# Reading an antibody interface with an SNase-domain protein

The target, an SNase-domain, OB-fold nucleic acid-binding-like protein from the Patescibacteria group, or possibly one domain of it: MPKTKITEVIDGDTIKGPRKTFIRLAGVDAPEMGTKGGAAAKNELKDMVLGKTVSYTEDAISYGRIVGEVKLGSKSVNREMKKFVKKI

The starting binder, an antibody Fv with heavy-chain and light-chain variable domains: VH: EVQLVESGGGLVQPGGSLRLSCAASGFTFSDYAMHWVRQAPGKGLEWVASIAPKSGSTSYADSVKGRFTISADTSKNTAYLQMNSLRAEDTAVYYCARARDLYLESLGPPGWFAYWGQGTLVTVSS VL: DIQMTQSPSSLSASVGDRVTITCRASQSSRSPVAWYQQKPGKAPKLLIYSNTTLLSGVPSRFSGSRSGTDFTLTISSLQPEDFATYYCQQGDDEKLLWTFGQGTKVEIK

This is the structural model for those sequences.
């Protein structure tokens, strides 16, 4: 399973690693940036993964983005973000 | 709230020209790819053209390449479709649509069309 | 170029039925599919993108899946408001082109 360090969080469902590695969290539909929920989702994802090394699957590729499941150790980032987005 | 409003449709003769507008509001216009999708009466959806307003990057369906030009004016939050050399088969409702995901300049424009306008009818007929 | 073939072109179903619509890509690719619903006189509405991700506000009875070049939209228990035409859509990562299937009309039996 490939791994990458997360250097930037783009929004509540998209993260970036080095060398143009963009990963979109499969199954997560975060609120749009520019809404109150959008900033909250981005900050939650940032708190969870920024600066850390994650593992991920390559379920699909869309417009240069990897669509996949992201894990931090045994923790599913996708599942945690789905729960968070549902609450807000 | 994201809103897209098309205008400029109407009746035009074959060989004529028409310019469609898509006025956008409720989001940072330059951050998203904009698309035109058309639907001939009783037919399915056909993608026509796309633009990334930040970079100016464009793409076109083969059926319109060389005849249609997509453009954007970020100061007016408006995308345009200039249609020249119109043919009967261009008769359709024309929708503008905005991508779901942010346009990232190092990547291509995304195409999952989350927001759509109401459409504007173009009729090309003698 | 990728061509998307939907099946069936139309179907008749009753409220409560499980409905399955398939979209087949002409070529293998890693590009995911989106699904749209359209009612007469209205603009299309995005339901599912990235093969399986429901847009916020879309009922959970809708689901999407992929097996190879076959992409499937499933409605687990059809409701009266689900009678509509459904379209799949895929992009070509290399050419930045978008292709819709020809549509599947879901009608009341």
């Amino acid at each position: 399973m490939p791994k990458t360090k997360i250097t930037e969080v783009i929004d509540g469902d998209t993260i970036k690693g080095p060398r143009k590695t963009f990963i979109r969290l499969a199954g997560v539909d975060a609120p749009e940036m520019g809404t109150k929920g959008g900033a909250a989702a981005k900050n939650e994802l940032k708190d969870m993964v920024l600066g850390k090394t994650v593992s991920y699957t390559e379920d699909a590729i869309s417009y240069g983005r990897i669509v996949g499941e992201v894990k931090l150790g045994s923790k599913s980032v996708n599942r945690e973000m789905k729960k968070f987005v549902k609450k807000i | 709230e994201v809103q897209l409003v098309e205008s400029g449709g109407g009746l035009v003769q074959p060989g004529g020209s028409l310019r469609l507008s898509c006025a956008a509001s409720g989001f940072t216009f330059s951050d998203y790819a904009m698309h035109w999708v058309r639907q001939a009466p009783g037919k399915g959806l056909e993608w026509v053209a796309s633009i990334a307003p930040k970079s100016g990057s464009t793409s076109y369906a083969d059926s319109v390449k060389g005849r249609f030009t997509i453009s954007a004016d970020t100061s007016k939050n408006t995308a345009y479709l200039q249609m020249n050399s119109l043919r009967a088969e261009d008769t359709a409702v024309y929708y503008c649509a905005r991508a779901r995901d942010l346009y990232l300049e190092s990547l291509g424009p995304p195409g999952w069309f989350a927001y759509w306008g109401q459409g504007t009818l173009v009729t090309v007929s003698s | 170029d990728i061509q998307m073939t939907q099946s069936p072109s139309s179907l008749s179903a009753s409220v409560g039925d499980r409905v399955t619509i398939t979209c087949r890509a002409s070529q293998s690719s890693r590009s995911p599919v989106a699904w749209y619903q359209q009612k007469p006189g209205k603009a299309p509405k995005l339901l599912i993108y990235s093969n399986t991700t429901l847009l916020s506000g879309v009922p959970s009875r809708f689901s999407g899946s992929r097996s190879g070049t076959d992409f499937t939209l499933t409605i687990s228990s059809l409701q009266p408001e689900d009678f509509a035409t459904y379209y799949c859509q895929q992009g070509d990562d290399e050419k930045l082109l978008w292709t819709f299937g020809q549509g599947t009309k879901v009608e009341i039996k």

The site spans strands and loops of the target. An acidic region includes D11, D13, D29 and E32, with the basic R24 and R65 nearby. I10 and F22 offer nonpolar surface, and a strand through A60, I61 and S62 leads into a loop bearing Y63 and G64.

All structures and binding outcomes here are computational estimates, and none has been measured. Residues are numbered sequentially along each chain, not by an antibody scheme. Each variant is built on the best design so far, called the baseline, and compared with it.

## Around target E32 and Y63

Q: Could heavy-chain Y32→I give the binder a tighter hold on the target?

A: No, a looser hold is predicted. This CDR-H1 tyrosine rests against target E32, whereas isoleucine finds no steady contact, probably because the shorter, branched side chain lacks the ring's reach. A salt bridge between heavy-chain D101 and target R65 also disappears. Tyrosine stays.

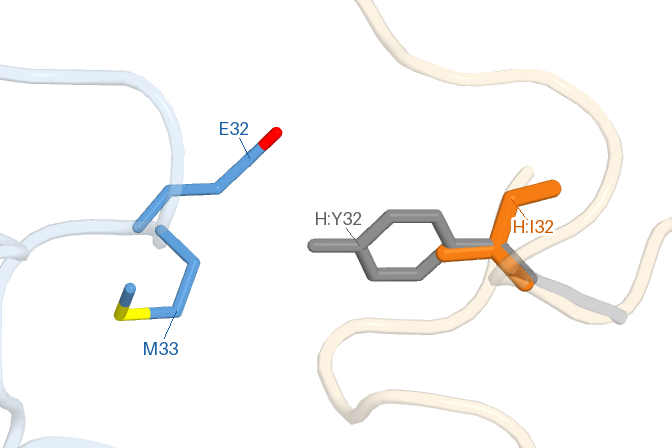
Heavy-chain Y32→I near target E32 and M33, with the old side chain in gray, the new one in orange and target residues in blue. Here and below, any dashes link polar atoms that lie close in one sampled model; a bond that most other predictions lack is treated as absent in the text.

Q: Consider heavy-chain G108→P. Is it worth making?

A: Probably, yes. A gain in binding is predicted. The CDR-H3 glycine only grazes target Y63, while proline packs against it. Heavy-chain W112 trades packing for a hydrogen bond at target S62, and light-chain W98 gains a hydrogen bond to target Y63. Proline's ring suits an aromatic face, and its restricted backbone may also steady the loop. The substitution joins the baseline.

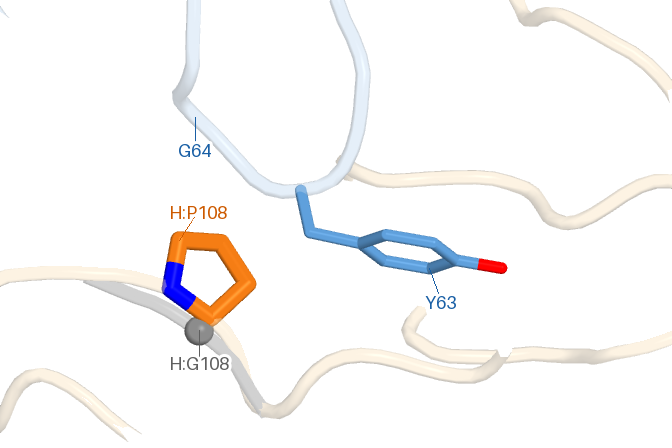
Heavy-chain G108→P with target Y63 and G64.

Q: After light-chain P32→A, does binding to the target go down?

A: No, it is predicted to go up instead. Proline in CDR-L1 lies against target A60 and S62. Alanine gives up that packing and forms a backbone-to-backbone hydrogen bond with target I61, while light-chain S50 settles against target V67. Unlike proline, alanine has a backbone NH to donate, which plausibly suits the edge of a strand. It is carried forward.

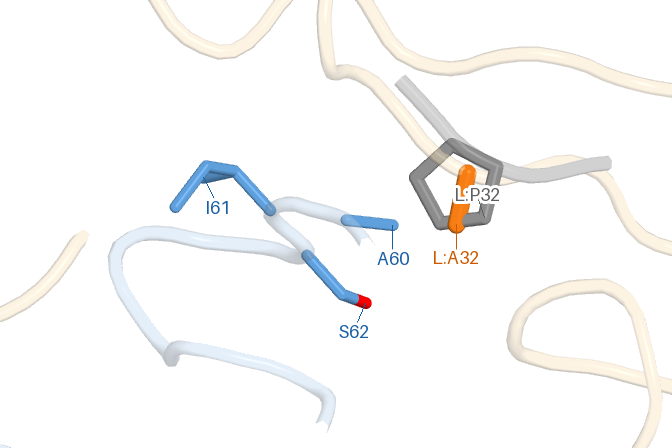
Light-chain P32→A with target A60, I61 and S62.

## The charged region and the I61 strand

Q: How should heavy-chain D101→E rank against the baseline?

A: Level with it in predicted binding. Either acid in this CDR-H3 position forms a salt bridge with target R24 and sits near the like charge of target D13. The extra length seems to leave that balance alone, and the baseline keeps aspartate.

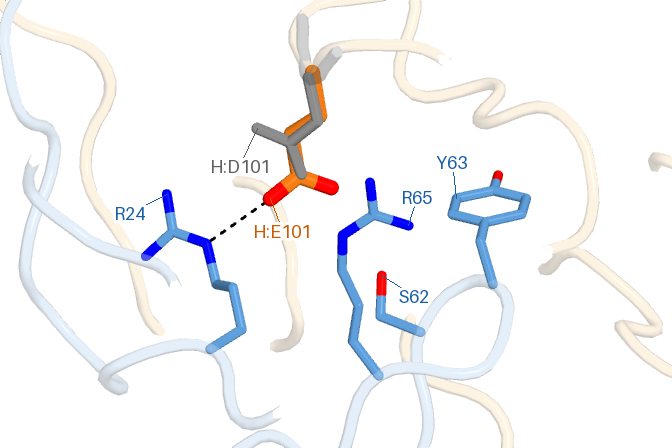
Heavy-chain D101→E with target R24, S62, Y63 and R65.

Q: Would you keep or drop heavy-chain S57→T + heavy-chain P108→S + light-chain R30→L + light-chain L96→N?

A: Drop it; predicted binding suffers. Light-chain R30 has a salt bridge to target E58, plus packing and a backbone hydrogen bond with target I61. Leucine holds none of these here, and light-chain A32 also loses its bond to that strand. Heavy-chain S108 still lies against target Y63, and the other two positions have no steady contact before or after. Release of the strand is a likely cause, but no single substitution can be blamed.

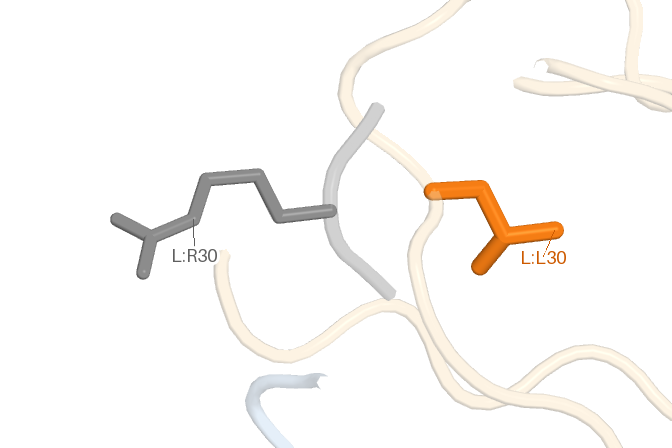
Light-chain R30→L, with the old binder laid onto the new pose and no target residue near enough to draw.

Q: How does heavy-chain D101→P + heavy-chain L104→N + light-chain T53→L + light-chain L54→F alter recognition of the target?

A: Predicted recognition worsens sharply, and the binder shifts position. Heavy-chain P101 has no charge to pair with target R24, and neighboring heavy-chain R100 loses its salt bridge to target D13. Heavy-chain N104 retains target F22 but lets go of I10 and R65. Light-chain L53 adds packing on target V28 but loses threonine's hydrogen bond to the target G27 backbone, while light-chain position 54 remains peripheral. The lost charge pairs may matter most, though the effects cannot be separated. The baseline stands.

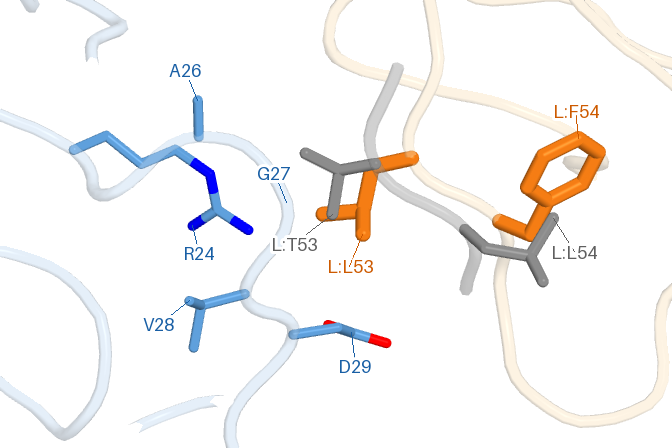
Light-chain T53→L + L54→F with target R24, A26, G27, V28 and D29.

## The rim and the F22 patch

Q: Could light-chain S31→T tighten the binder's hold?

A: No, the modelled hold stays similar. Both side chains merely brush target I61, so the added methyl group appears to have little to do. Serine stays.

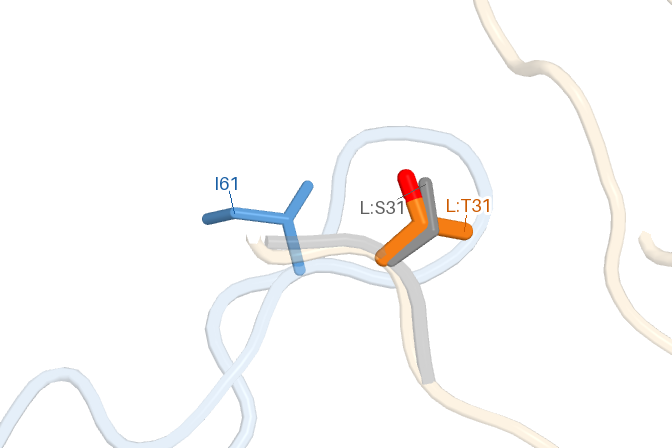
Light-chain S31→T beside target I61.

Q: What about heavy-chain S106→G? Is that worthwhile?

A: Not for binding; no real change is expected. Serine skims target K20 and F22, and glycine has no steady contact. Elsewhere, heavy-chain W112 gains packing on target S62 while heavy-chain L107 loses it on target R65. The serine side chain seems to contribute little, though it remains in the baseline.

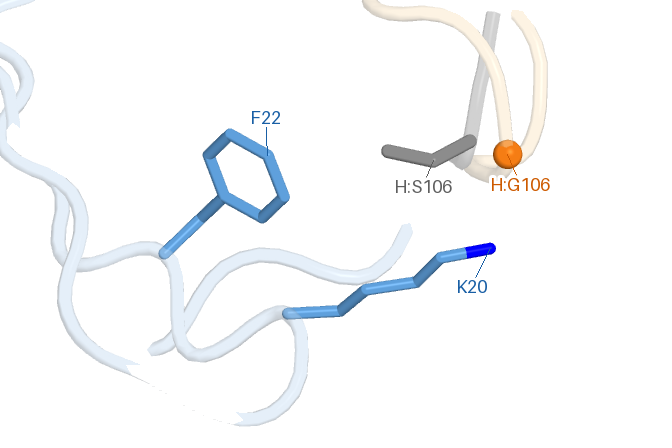
Heavy-chain S106→G with target K20 and F22.

Q: Does binding fall after heavy-chain L104→I?

A: No, it is predicted to stay level. Leucine and isoleucine both nestle against target I10, F22 and R65, suggesting that this patch accepts either shape of medium-sized nonpolar side chain. Leucine is retained.

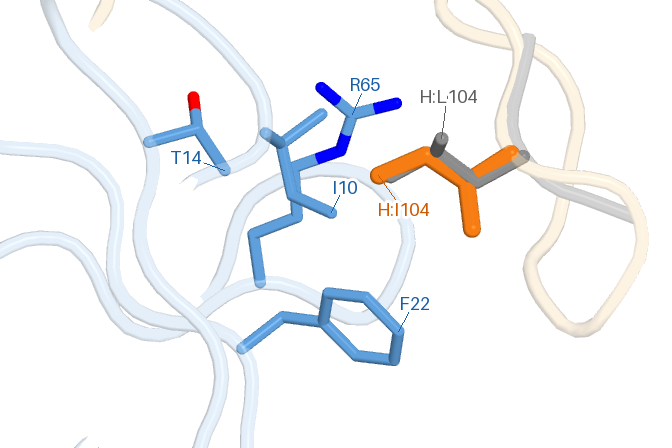
Heavy-chain L104→I with target I10, T14, F22 and R65.

Q: Where does light-chain L55→H rank against the baseline?

A: Its computed binding is about equal. Histidine can hydrogen-bond to an acid, but here it stays at the fringe of target D29, just as leucine does. The substitution is not adopted.

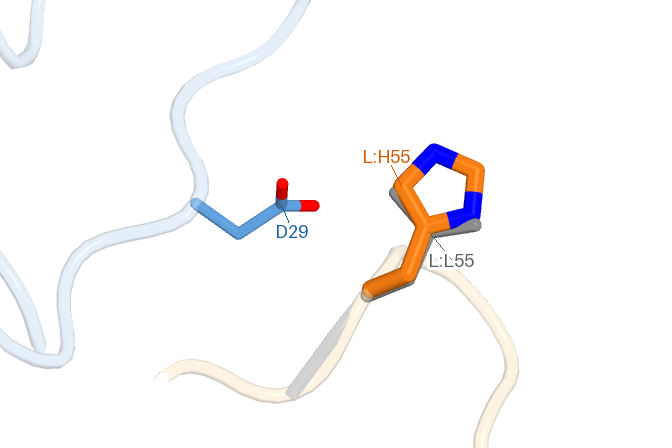
Light-chain L55→H beside target D29.

## CDR-H3 and the light-chain loops

Q: Would you keep or drop heavy-chain D101→E + heavy-chain P109→I + heavy-chain W112→P + light-chain R30→L?

A: Keep it; predicted binding improves. Light-chain L30 gives up the salt bridge to target E58, but this time it preserves the backbone bond to target I61 and packs against both A60 and I61, a nonpolar surface suited to leucine. Heavy-chain E101 still pairs with target R24, now near target D11 as well as D13. Heavy-chain position 109 stays in glancing contact with target Y63, while heavy-chain P112 loses tryptophan's packing there and its hydrogen bonds to target S62 and Y63. Light-chain S56 gains a bond to the target D29 backbone.

With so much lost, the contacts do not fully explain the gain, and no substitution earns sole credit. The different behavior of light-chain L30 in the earlier combination suggests that its fit depends on its neighbors. All four substitutions enter the baseline.

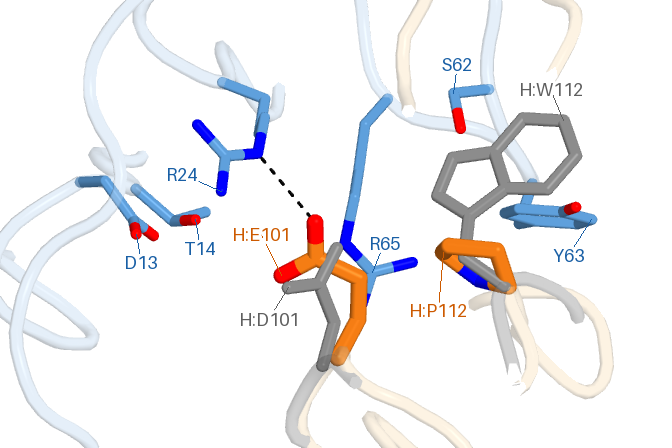
Heavy-chain D101→E + W112→P with target D13, T14, R24, S62, Y63 and R65.

Q: What happens to recognition with heavy-chain E101→W + heavy-chain L104→F + heavy-chain Y115→K + light-chain Y49→N?

A: It is predicted to worsen. Heavy-chain W101 lies against target D13 and R24 but cannot form a salt bridge. Heavy-chain K115, despite its complementary charge, hardly reaches target E32, where tyrosine both packs and hydrogen-bonds. Light-chain N49, in the framework, keeps a hydrogen bond to target R24 but loses the ring's packing and its bond to target D29. Heavy-chain F104 preserves contact with target I10 and F22, so the other three look the likelier causes. None is carried forward.

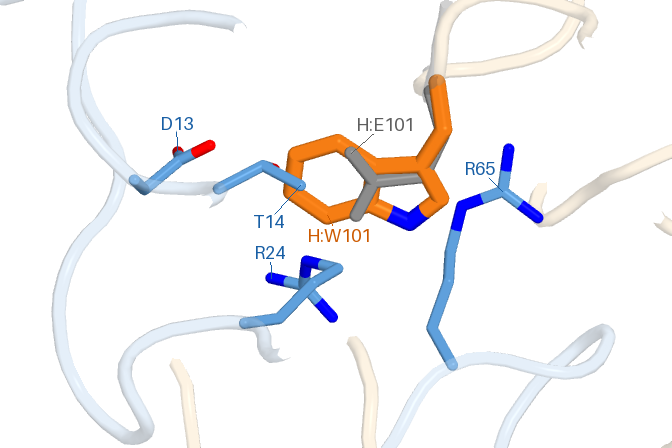
Heavy-chain E101→W with target D13, T14, R24 and R65.

Q: Could light-chain D93→E give a firmer hold?

A: No, the predicted hold is much the same. Both acids in CDR-L3 hydrogen-bond to the backbone of target Y63 and G64 and lean on that tyrosine. Glutamate also reaches target I61, without evident benefit. Aspartate stays.

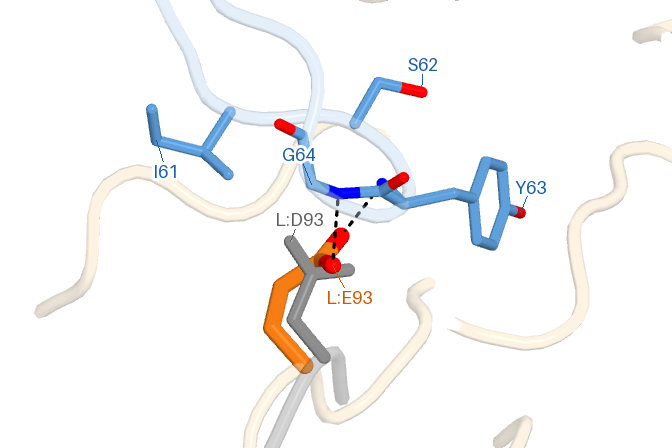
Light-chain D93→E with target I61, S62, Y63 and G64.

Q: Is heavy-chain L107→D + light-chain L30→I + light-chain L54→N + light-chain D93→M worth making?

A: Probably not; binding is predicted to fall steeply. Heavy-chain D107 gains a salt bridge to target R65 but surrenders leucine's packing on target F22, G64 and R65. Light-chain I30 comes away from the strand, and light-chain A32 loses its bond to target I61 too. Light-chain M93 touches target Y63 and G64 without aspartate's hydrogen bonds, while light-chain position 54 stays marginal. The new charge pair apparently cannot repay these combined losses, and the baseline is unchanged.

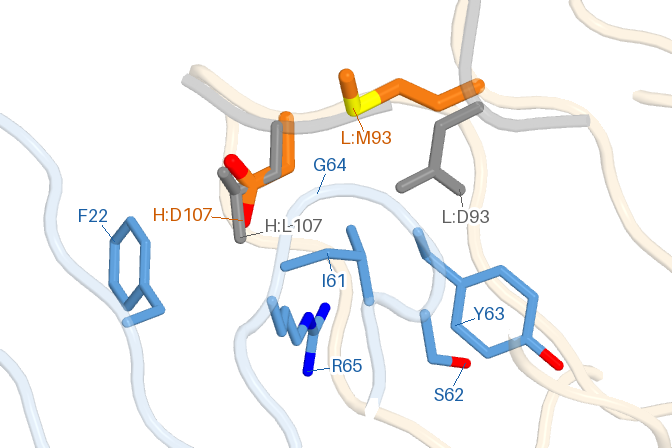
Heavy-chain L107→D + light-chain D93→M with target F22, I61, S62, Y63, G64 and R65.

## Salt bridges and backbone contacts

Q: After heavy-chain R98→N, does binding go down?

A: Yes, and the predicted drop is large. Arginine at the base of CDR-H3 forms a salt bridge with target E32, which the shorter, neutral asparagine scarcely reaches. Heavy-chain Y115 also loses its hydrogen bond and packing there. Because this substitution comes alone, it strongly suggests that arginine anchors this group of contacts. Arginine stays.

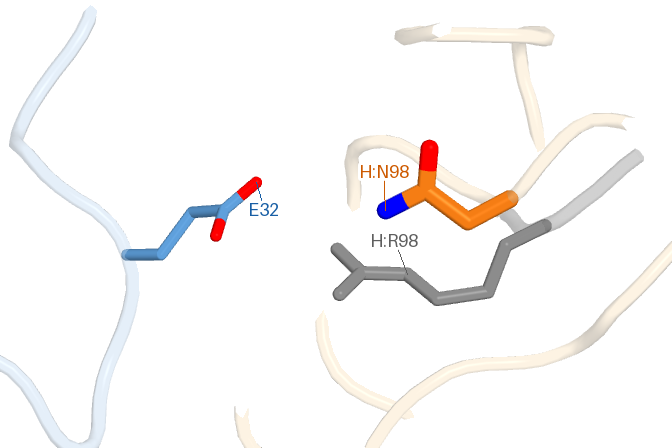
Heavy-chain R98→N beside target E32.

Q: How should heavy-chain E101→D rank against the baseline?

A: Level again, by prediction. Aspartate pairs with both target R24 and R65 and sits clear of target D11 and D13. That looks more favorable than glutamate's arrangement, yet it brings no clear gain, so either acid appears to serve. The baseline keeps glutamate.

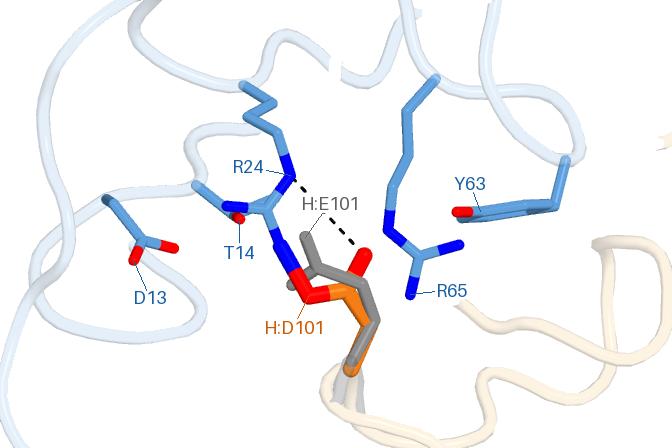
Heavy-chain E101→D with target D13, T14, R24, Y63 and R65.

Q: Would you keep or drop heavy-chain L104→K + heavy-chain P110→I + light-chain A32→V + light-chain S56→P?

A: Drop it; predicted binding suffers badly. The variant cannot be placed reliably on the target, so only the old contacts offer clues. Heavy-chain L104 covers target I10 and F22, heavy-chain P110 rests on target Y63, and light-chain A32 and S56 hydrogen-bond to target I61 and D29, respectively. A charge on the nonpolar patch, or proline removing a backbone NH, could be costly, but the cause is unresolved.

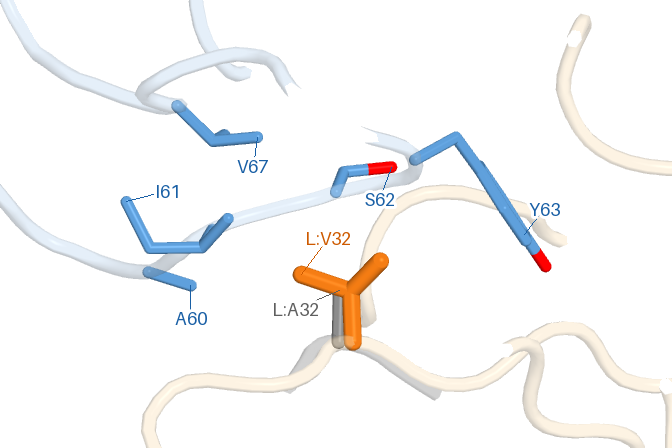
Light-chain A32→V with target A60, I61, S62, Y63 and V67.

## The whole interface

The best design carries heavy-chain D101→E + G108→P + P109→I + W112→P and light-chain R30→L + P32→A. It is predicted to bind far better than the starting binder.

Its sequence: VH: EVQLVESGGGLVQPGGSLRLSCAASGFTFSDYAMHWVRQAPGKGLEWVASIAPKSGSTSYADSVKGRFTISADTSKNTAYLQMNSLRAEDTAVYYCARARELYLESLPIPGPFAYWGQGTLVTVSS VL: DIQMTQSPSSLSASVGDRVTITCRASQSSLSAVAWYQQKPGKAPKLLIYSNTTLLSGVPSRFSGSRSGTDFTLTISSLQPEDFATYYCQQGDDEKLLWTFGQGTKVEIK

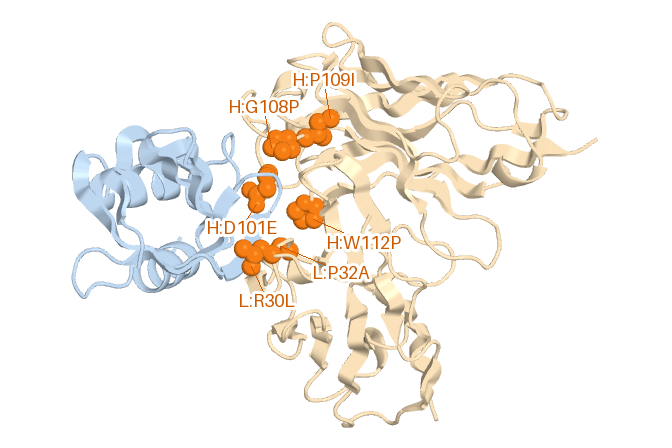
The whole final complex, with the target in pale blue, the binder in pale orange and side chains that differ from the start as orange spheres.

At the target's charged surface, the predictions favor complementary partners. The clearest case is heavy-chain R98 at target E32, supported by tyrosine at heavy-chain 32 and probably 115. Heavy-chain 101 can be either acid opposite target R24. Heavy-chain R100 pairs with target D13 and D29, and light-chain Y49, T53 and S56 supply nearby hydrogen bonds, although none of these four is tested alone.

Along the target's I61 strand and Y63 loop, the predictions favor backbone pairing and close packing: alanine over proline at light-chain 32, and proline over glycine at heavy-chain 108. Either acid serves at light-chain 93, and leucine fits light-chain 30 in the combination that preserves its backbone bond. Around target F22, the favored designs keep medium-sized nonpolar side chains at heavy-chain 104 and 107.

The predictions argue against breaking the salt bridge to target E32. Less directly, from combined substitutions, they discourage removing the acid at heavy-chain 101, putting polar groups on the nonpolar patch, or pulling CDR-L1 off its partner strand. The substitutions tried at the rim, at heavy-chain 106 and light-chain 31 and 55, make little predicted difference.